The target was a GIY-YIG nuclease family protein from Lactococcus, or possibly one domain of it.

Target sequence: MTNYEIIQNRMATLSSLLDMLSSKTFTKFNGLKPVMLPDKMRGVYVIYDIKSDPSDPKILYVGRTNNLRSRIYNNHLMGNESTARLKKHLTISPAYLTISDMALAKKFLIEKCAFKFISFPNAPRNAALAEFGLTSILQPEFLDLKPNEI

The starting design, an 87-residue minibinder, had the sequence: MSVREEFEKKEDEFLKRLEEVAKKGKSEKELEEISKEFFTLINDYEQFMLVMNGGKITAKDKEFIDKKVEEFLKKLIKVDKKLKKLQ

Here is the predicted structure of the unmutated complex.
């Protein structure tokens, strides 16, 4: 297989991931129970604002985890400033001036947001590459940049 | 047997295990294993359909998957509530 063919196959793989992600139904944070998420399941997830413009959901955050339940429910929804990265981003963003603290950020997640995920059981390399590829193409509003990268 | 019929056969096994958890009051650990296995089955089905359909999920497959996930989650939530009352 030529180098060109290898790269084209990788692009096709990313396109398939985008199609798979697009085909999934949103899971709202409103009414979310931990049991609705697989425990100890590796995956990549995308968090959206689906209420501000229902015809054009805004992509807020792309993440990767070795435990979808822990990351989405315990950290993003229920967590504090150190574990709930998207809530923290919301509290300091000039685009979200009305979200001034973690409680308001949690309320925003519940009232406006939903997520999708793709499972990668026993596939840590593929999960990492999917996260990087999806992040690059989806260009979520929030990225976990280090201070020295700004 | 079609890929959907194979999926539904495995789904029946999950439903039987869920009934056993609800009836016998088995641990939350067994419920978590059933959930993990179901989402693995969904992932395997999606991966297989992508291969068969040239990297696309068809509208029929999307509808099938969405319905099966919704039905399973409704049953899973009911069993989880029952287990929590028994604690």
């Amino acid at each position: 297989m030529t180098n060109y063919e290898i790269i084209q196959n990788r692009m096709a793989t990313l396109s398939s991931l985008l199609d798979m992600l697009s085909s999934k139904t949103f899971t709202k944070f409103n009414g979310l129970k931990p049991v609705m998420l697989p425990d100890k399941m590796r995956g990549v997830y995308v968090i959206y604002d689906i209420k501000s413009d229902p015809s054009d959901p805004k992509i807020l955050y792309v993440g990767r985890t070795n435990n979808l339940r822990s990351r989405i429910y315990n950290n993003h929804l229920m967590g504090n400033e150190s574990t709930a990265r998207l809530k923290k981003h919301l509290t300091i963003s000039p685009a979200y001036l009305t979200i001034s603290d973690m409680a308001l950020a949690k309320k925003f997640l519940i009232e406006k947001c939903a997520f999708k995920f793709i499972s990668f059981p026993n596939a840590p390399r593929n999960a990492a590459l999917a996260e990087f590829g999806l992040t690059s193409i989806l260009q979520p509003e929030f990225l976990d940049l280090k201070p020295n990268e700004i | 047997m079609s890929v959907r019929e194979e999926f539904e056969k495995k789904e029946d096994e999950f439903l039987k295990r869920l009934e056993e958890v609800a009836k016998k009051g088995k641990s939350e650990k067994e419920l978590e294993e059933i959930s993990k296995e179901f989402f693995t089955l969904i992932n395997d089905y999606e991966q297989f359909m992508l291969v068969m359909n040239g990297g696309k999920i068809t509208a029929k497959d999307k509808e099938f998957i969405d319905k099966k996930v919704e039905e399973f989650l409704k049953k899973l939530i009911k069993v989880d509530k029952k287990l929590k009352k028994l604690q």

The site on the target comprised a helical face bearing Ser16, Asp19, Met20 and Ser23, the adjoining Lys24 and Thr25, a hydrophobic patch of Val35, Met36 and Pro38, a strand bearing Phe117 and Ser119, and Arg69. The binder met it with its second and third helices and the loop between them. All structures, and all judgments of whether binding rose, fell or held, came from computation rather than measurement. Each trial made replacements in the best binder so far, called the reference.

In the first trial, the K36L+D66H variant was predicted to bind about as well as the starting design. Leu36, in the second helix, settled against the target's Met41, which the lysine had only grazed. His66, in the third, kept the aspartate's hydrogen bond to the target's Thr25 and also leaned on that residue. These added contacts brought no net benefit, and neither replacement was kept.

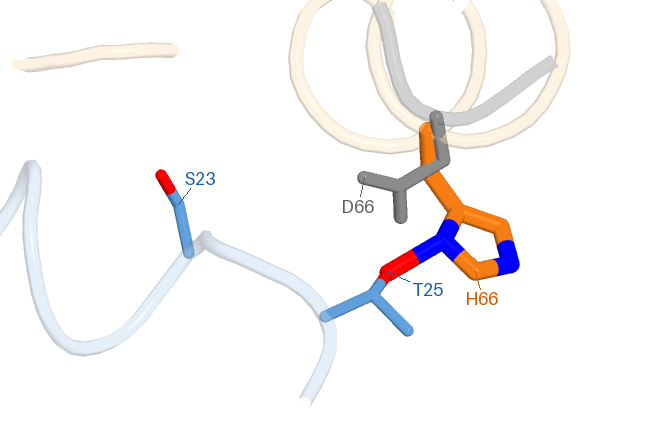
D66H near the target's Ser23 and Thr25, with the old side chain in gray, the new one in orange and target residues in blue. In every panel, a dashed line is a polar contact in that particular model; some don't hold up in repeat predictions, and the text doesn't count them.

F39Y yielded a tighter predicted binder. The phenylalanine, in the second helix, had rested on the target's Pro38 and Phe117. Tyrosine preserved both contacts and added a hydrogen bond to the backbone of the target's Met36, although the binder's Leu31 lost its contact with Val35. The hydroxyl plausibly supplied a polar anchor without sacrificing the ring's fit. This variant became the reference.

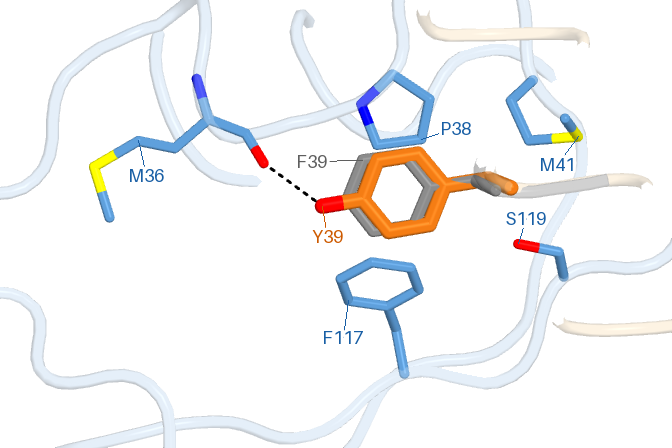
F39Y among the target's Met36, Pro38 and Phe117.

S35Y+E46Q likely made the binder far looser than the reference, and no reliable bound arrangement emerged. Ser35 had lain just within reach of the target's Val35 and Pro38, while Glu46 had rested on Met20 and formed a salt bridge with Lys24. A tyrosine may have been too large for the space, or the neutral glutamine may have forfeited an important charge pair. The two effects could not be separated.

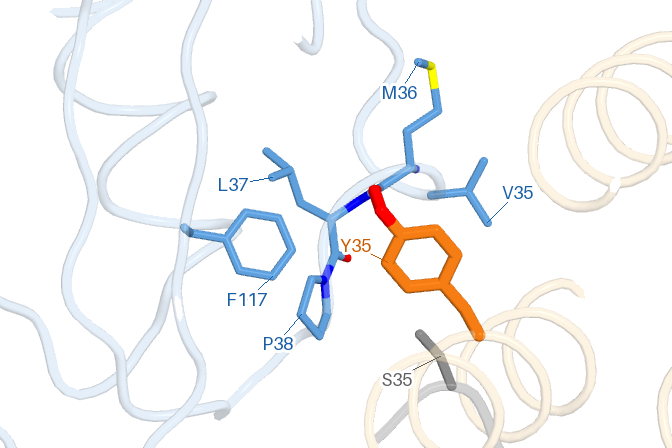
S35Y beside the target's Val35, Met36 and Pro38.

The D66I+L76F variant performed far worse than the reference in the calculations, which could not place it with confidence. Both positions lay in the third helix. Isoleucine could not reproduce the hydrogen bond from Asp66 to the target's Thr25, and phenylalanine may have crowded the target's Val35, against which Leu76 had fitted. Either could have been responsible.

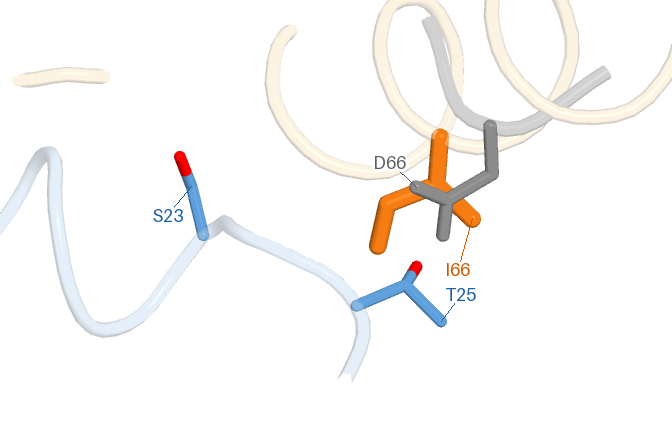
D66I near the target's Ser23 and Thr25.

Predicted binding under Y39A+K81L was severely impaired, leaving no dependable model of the complex. Alanine removed the ring that had covered the target's Pro38 and Phe117, together with the hydroxyl bonded to Met36. Leucine removed a positive charge near the target's Lys33, which should if anything have eased repulsion. Loss of the ring was therefore the likelier cause, though it was not tested alone.

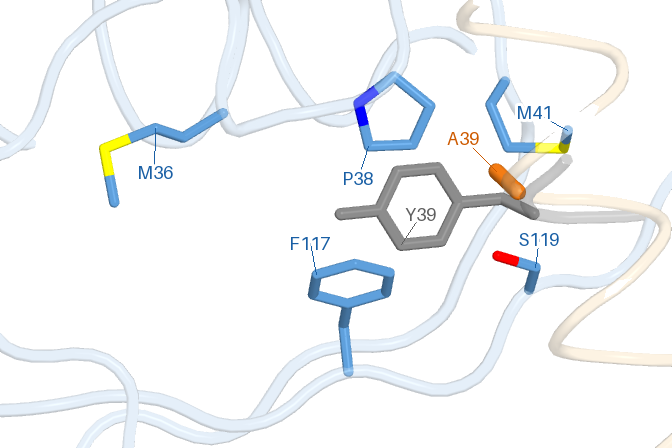
Y39A among the target's Met36, Pro38 and Phe117.

When Q47F+I77S was modeled, the complex was greatly destabilized and its geometry became uncertain. Gln47, in the second helix, had only brushed the target's Met20, whereas Ile77, in the third, had packed against Met36. A small, polar serine may have left that methionine uncovered, and the new phenylalanine may have lacked room.

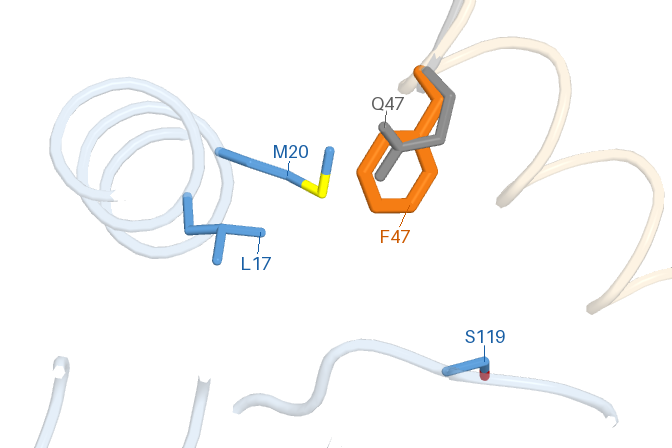
Q47F near the target's Leu17, Met20 and Ser119.

The K56E variant was predicted to be a far worse binder than the reference. Lys56, in the connecting loop, had lain against the target's Asp19. The glutamate made only marginal contact, and the neighboring Ile57 lost its backbone hydrogen bond to the same aspartate. Repulsion between the two carboxylates probably displaced the loop. Tyr39 thus remained the only replacement carried forward.

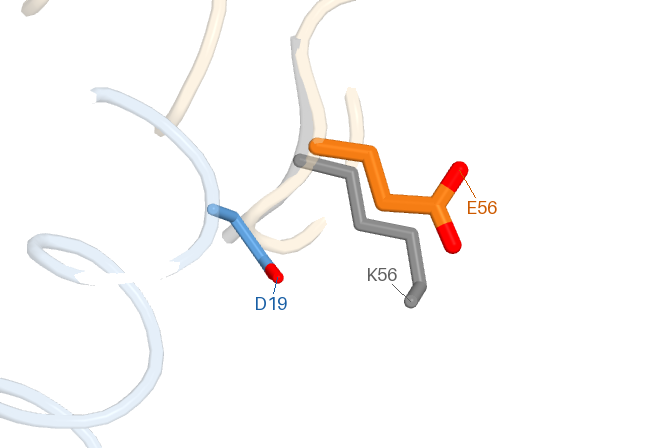
K56E beside the target's Asp19.

L50I+G54P gave a binder expected to hold the target more tightly. Near the end of the second helix, Leu50 had contacted the target's Ser16 and Met20; isoleucine instead met Thr13, Ser16 and Leu17. In the loop, Pro54 reached the target's Ala12, where glycine had made no lasting contact. The binder's Met49 now contacted Met20, and its Asn43 bonded to the backbone of Ser119, while Tyr39 lost its hydrogen bond and Lys56 its contact with Asp19. Broader coverage of the target helix, perhaps with a stiffer loop, may explain the gain, which belonged to the pair jointly. This variant became the reference.

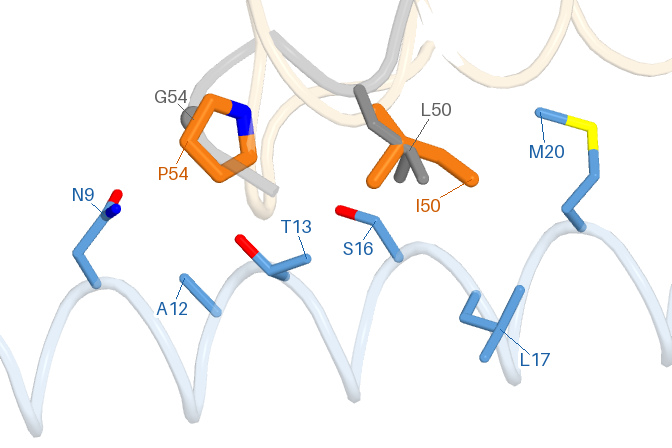
L50I+G54P near the target's Ala12, Thr13, Ser16, Leu17 and Met20, with the old binder superimposed on the new pose.

K81E likely left the binder neither tighter nor looser than the reference. Lys81, in the third helix, had no persistent partner in that model, and glutamate formed a salt bridge with the target's Lys33. Exposed charge pairs often gain little over their interactions with water, which may explain the result. The reference was unchanged.

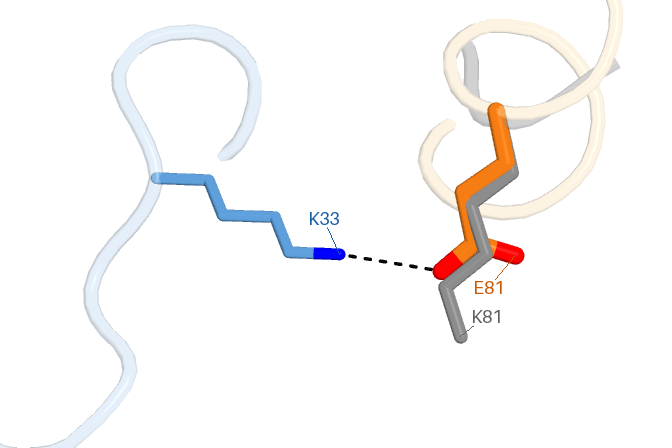
K81E beside the target's Lys33.

The D66N+K81E variant performed better than the reference in the predictions. Glu81 again paired with the target's Lys33. Asp66 had contacted the target's Lys24 and hydrogen bonded to both the side chain and backbone of Thr25; asparagine exchanged these for a hydrogen bond to the backbone of Ser23. Its amide can donate to a backbone carbonyl, as a carboxylate cannot. Since K81E alone had been neutral, the gain appeared to require Asn66, by itself or together with Glu81. Both were carried into the new reference.

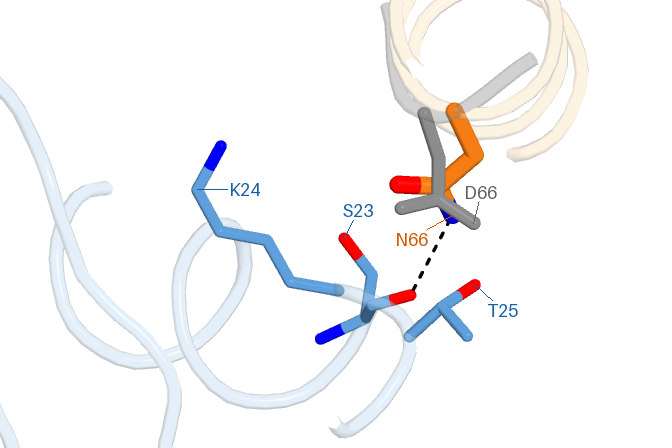
D66N near the target's Ser23, Lys24 and Thr25.

Computed binding under V3D+E33K was preserved. Position 3, in the first helix, and position 33, in the second, made no sustained contact with the target before or after replacement. This probably explained their tolerance of altered charge, and neither replacement was adopted.

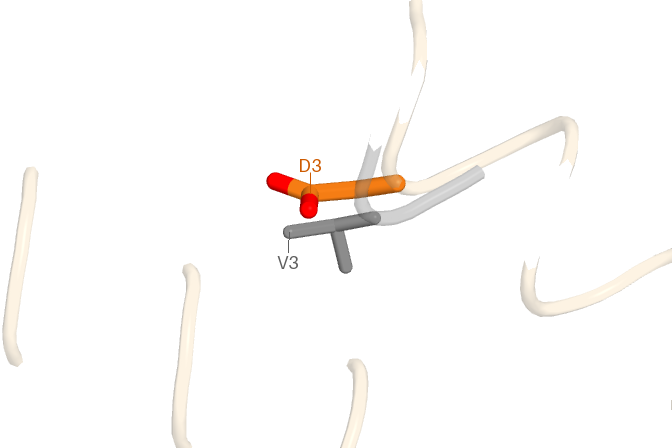
V3D, with no target residue close enough to be drawn.

When I65L+I77V was modeled, the stability of the complex was essentially unaffected. Ile65, in the third helix, had skimmed the target's Lys24, and leucine packed against Met20. The shorter Val77 retained only a slight touch on the target's Met36, and packing between the binder's Glu32 and the target's Arg69 was lost. Gains and losses may have canceled, and the reference stood.

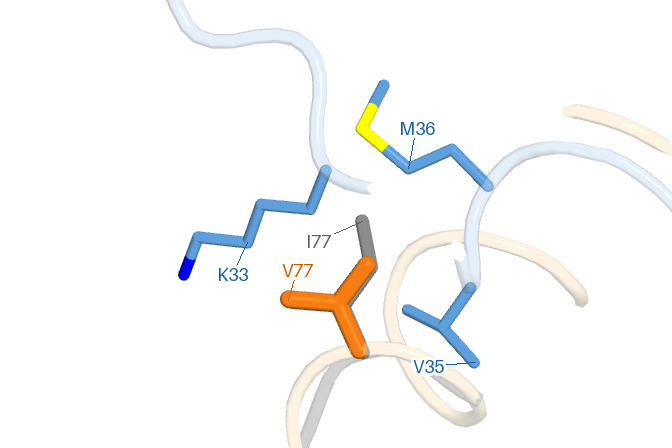
I77V near the target's Lys33, Val35 and Met36.

The I65Y variant was a far worse predicted binder than the reference. Tyrosine found no stable contact with the target, and the binder's Lys62 and Glu32 lost their packing against Asp19 and Arg69, respectively. The isoleucine's slight contact with the target's Lys24 could hardly account for so large an effect. As leucine had been tolerated in the preceding pair, the bulkier ring may have disturbed the seating of the third helix.

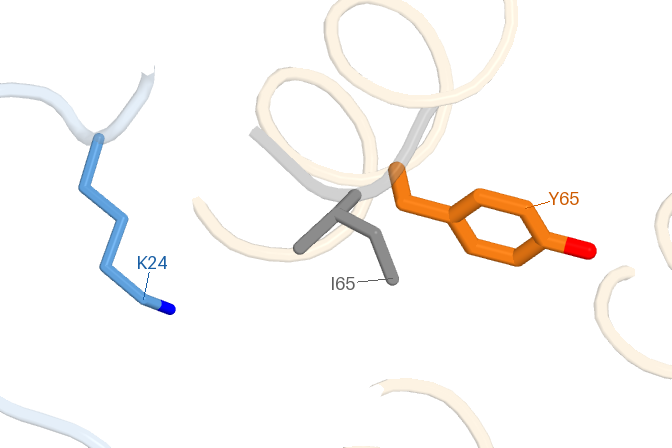
I65Y near the target's Lys24.

N43A+A59E yielded a binder computed to be roughly equivalent to the reference. Ala43, in the second helix, still contacted the target's Ser119 and Pro121 but lacked the asparagine's hydrogen bond to the Ser119 backbone, suggesting that this bond was dispensable. Position 59, in the third helix, remained clear of the target. Glu32 again lost its packing on the target's Arg69, and the variant was not retained.

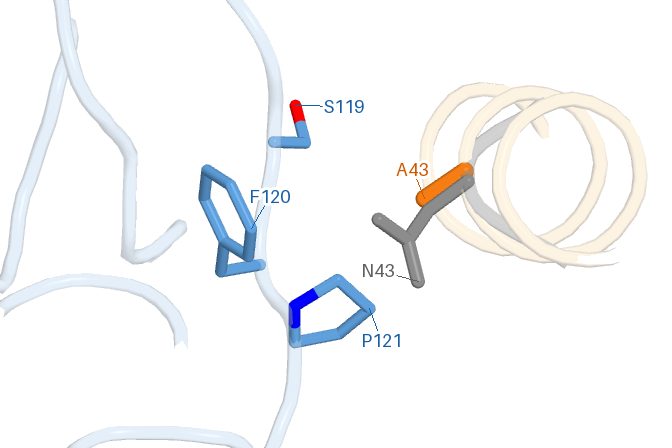
N43A beside the target's Ser119, Phe120 and Pro121.

K62R+D80A likely made the binder looser than the reference. In the third helix, Lys62 had contacted the target's Ser23 and formed a salt bridge with Asp19. Arginine, despite carrying the same charge, lay against Met20 and Ser23 and made no such bridge. Ala80 kept the aspartate's contact with the target's Val35. The lost salt bridge was the more evident explanation, although a contribution from D80A could not be excluded.

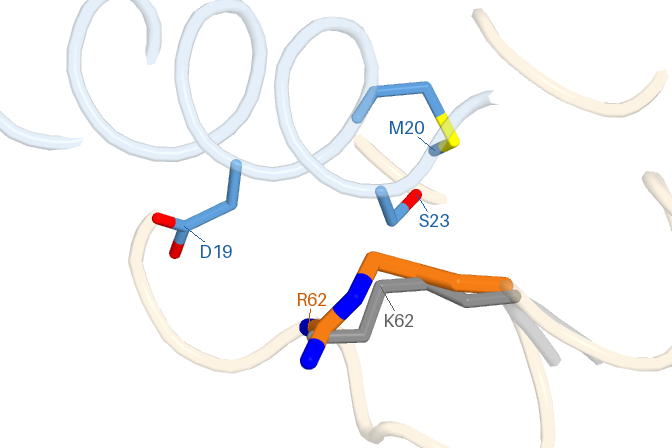
K62R near the target's Asp19, Met20 and Ser23.

The T40Y+G55S variant was predicted to perform far worse than the reference. Tyr40, in the second helix, rested on the target's Pro121, as threonine had. In the loop, Ser55 lost the glycine's backbone hydrogen bond to the target's Ser16, and the binder's Pro54 bonded there instead. Packing also lapsed between Lys62 and the target's Asp19, and between Asn43 and its Ser119. The loop may have needed a conformation available mainly to glycine, though the larger Tyr40 could also have shifted the binder.

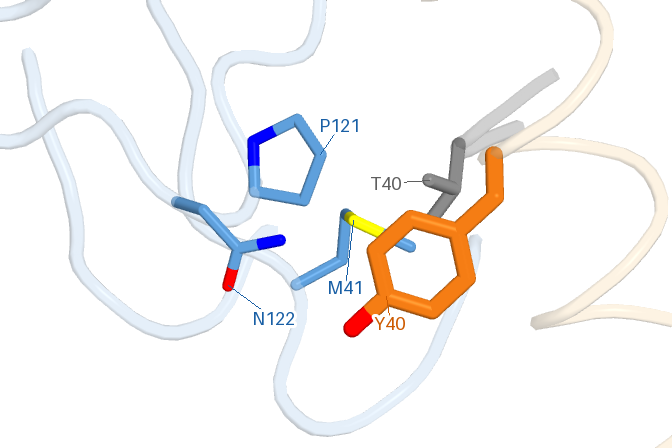
T40Y near the target's Met41, Pro121 and Asn122.

The best design overall carried F39Y+L50I+G54P+D66N+K81E. It was predicted to bind far better than the starting design, and its interface was modeled with confidence.

Final sequence: MSVREEFEKKEDEFLKRLEEVAKKGKSEKELEEISKEFYTLINDYEQFMIVMNPGKITAKDKEFINKKVEEFLKKLIKVDEKLKKLQ

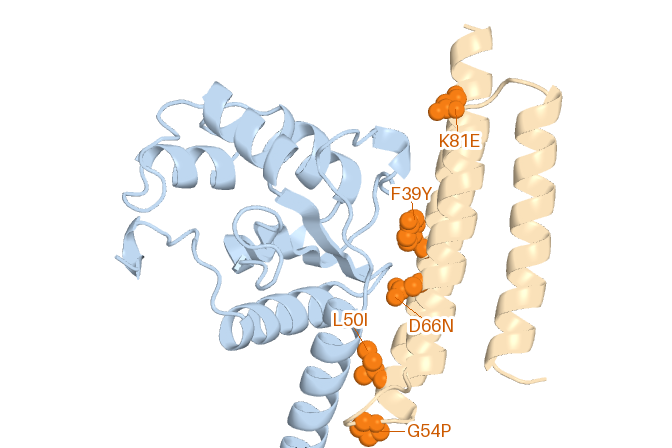
The final complex, with the target in pale blue, the binder in pale orange and side chains differing from the start as orange spheres.

The predictions favored a binder with an aromatic residue, preferably tyrosine, at position 39 over the target's Pro38 and Phe117, and with Ile50 and Pro54 together covering the target helix from Ala12 to Leu17. Aliphatic side chains at binder positions 57, 73, 76 and 77 covered the target's Met20, Val35 and Met36, and Gly55 offered its backbone to Ser16. Among polar contacts, the models favored Lys62 opposite the target's Asp19, and Asn66 at the Ser23 backbone in company with Glu81 near Lys33. They also retained Glu46 against the target's Lys24 and Glu32 against its Arg69. Binder positions 3, 33, 43 and 59 appeared permissive.

The clearest features to avoid were an acidic residue at binder position 56, facing the target's Asp19, and a tyrosine at position 65. With less certainty, because they were tested only in pairs, the predictions also disfavored aromatic residues at 35, 40, 47 and 76, alanine at 39 or 80, glutamine at 46, serine at 55 or 77, arginine at 62, isoleucine at 66 and leucine at 81.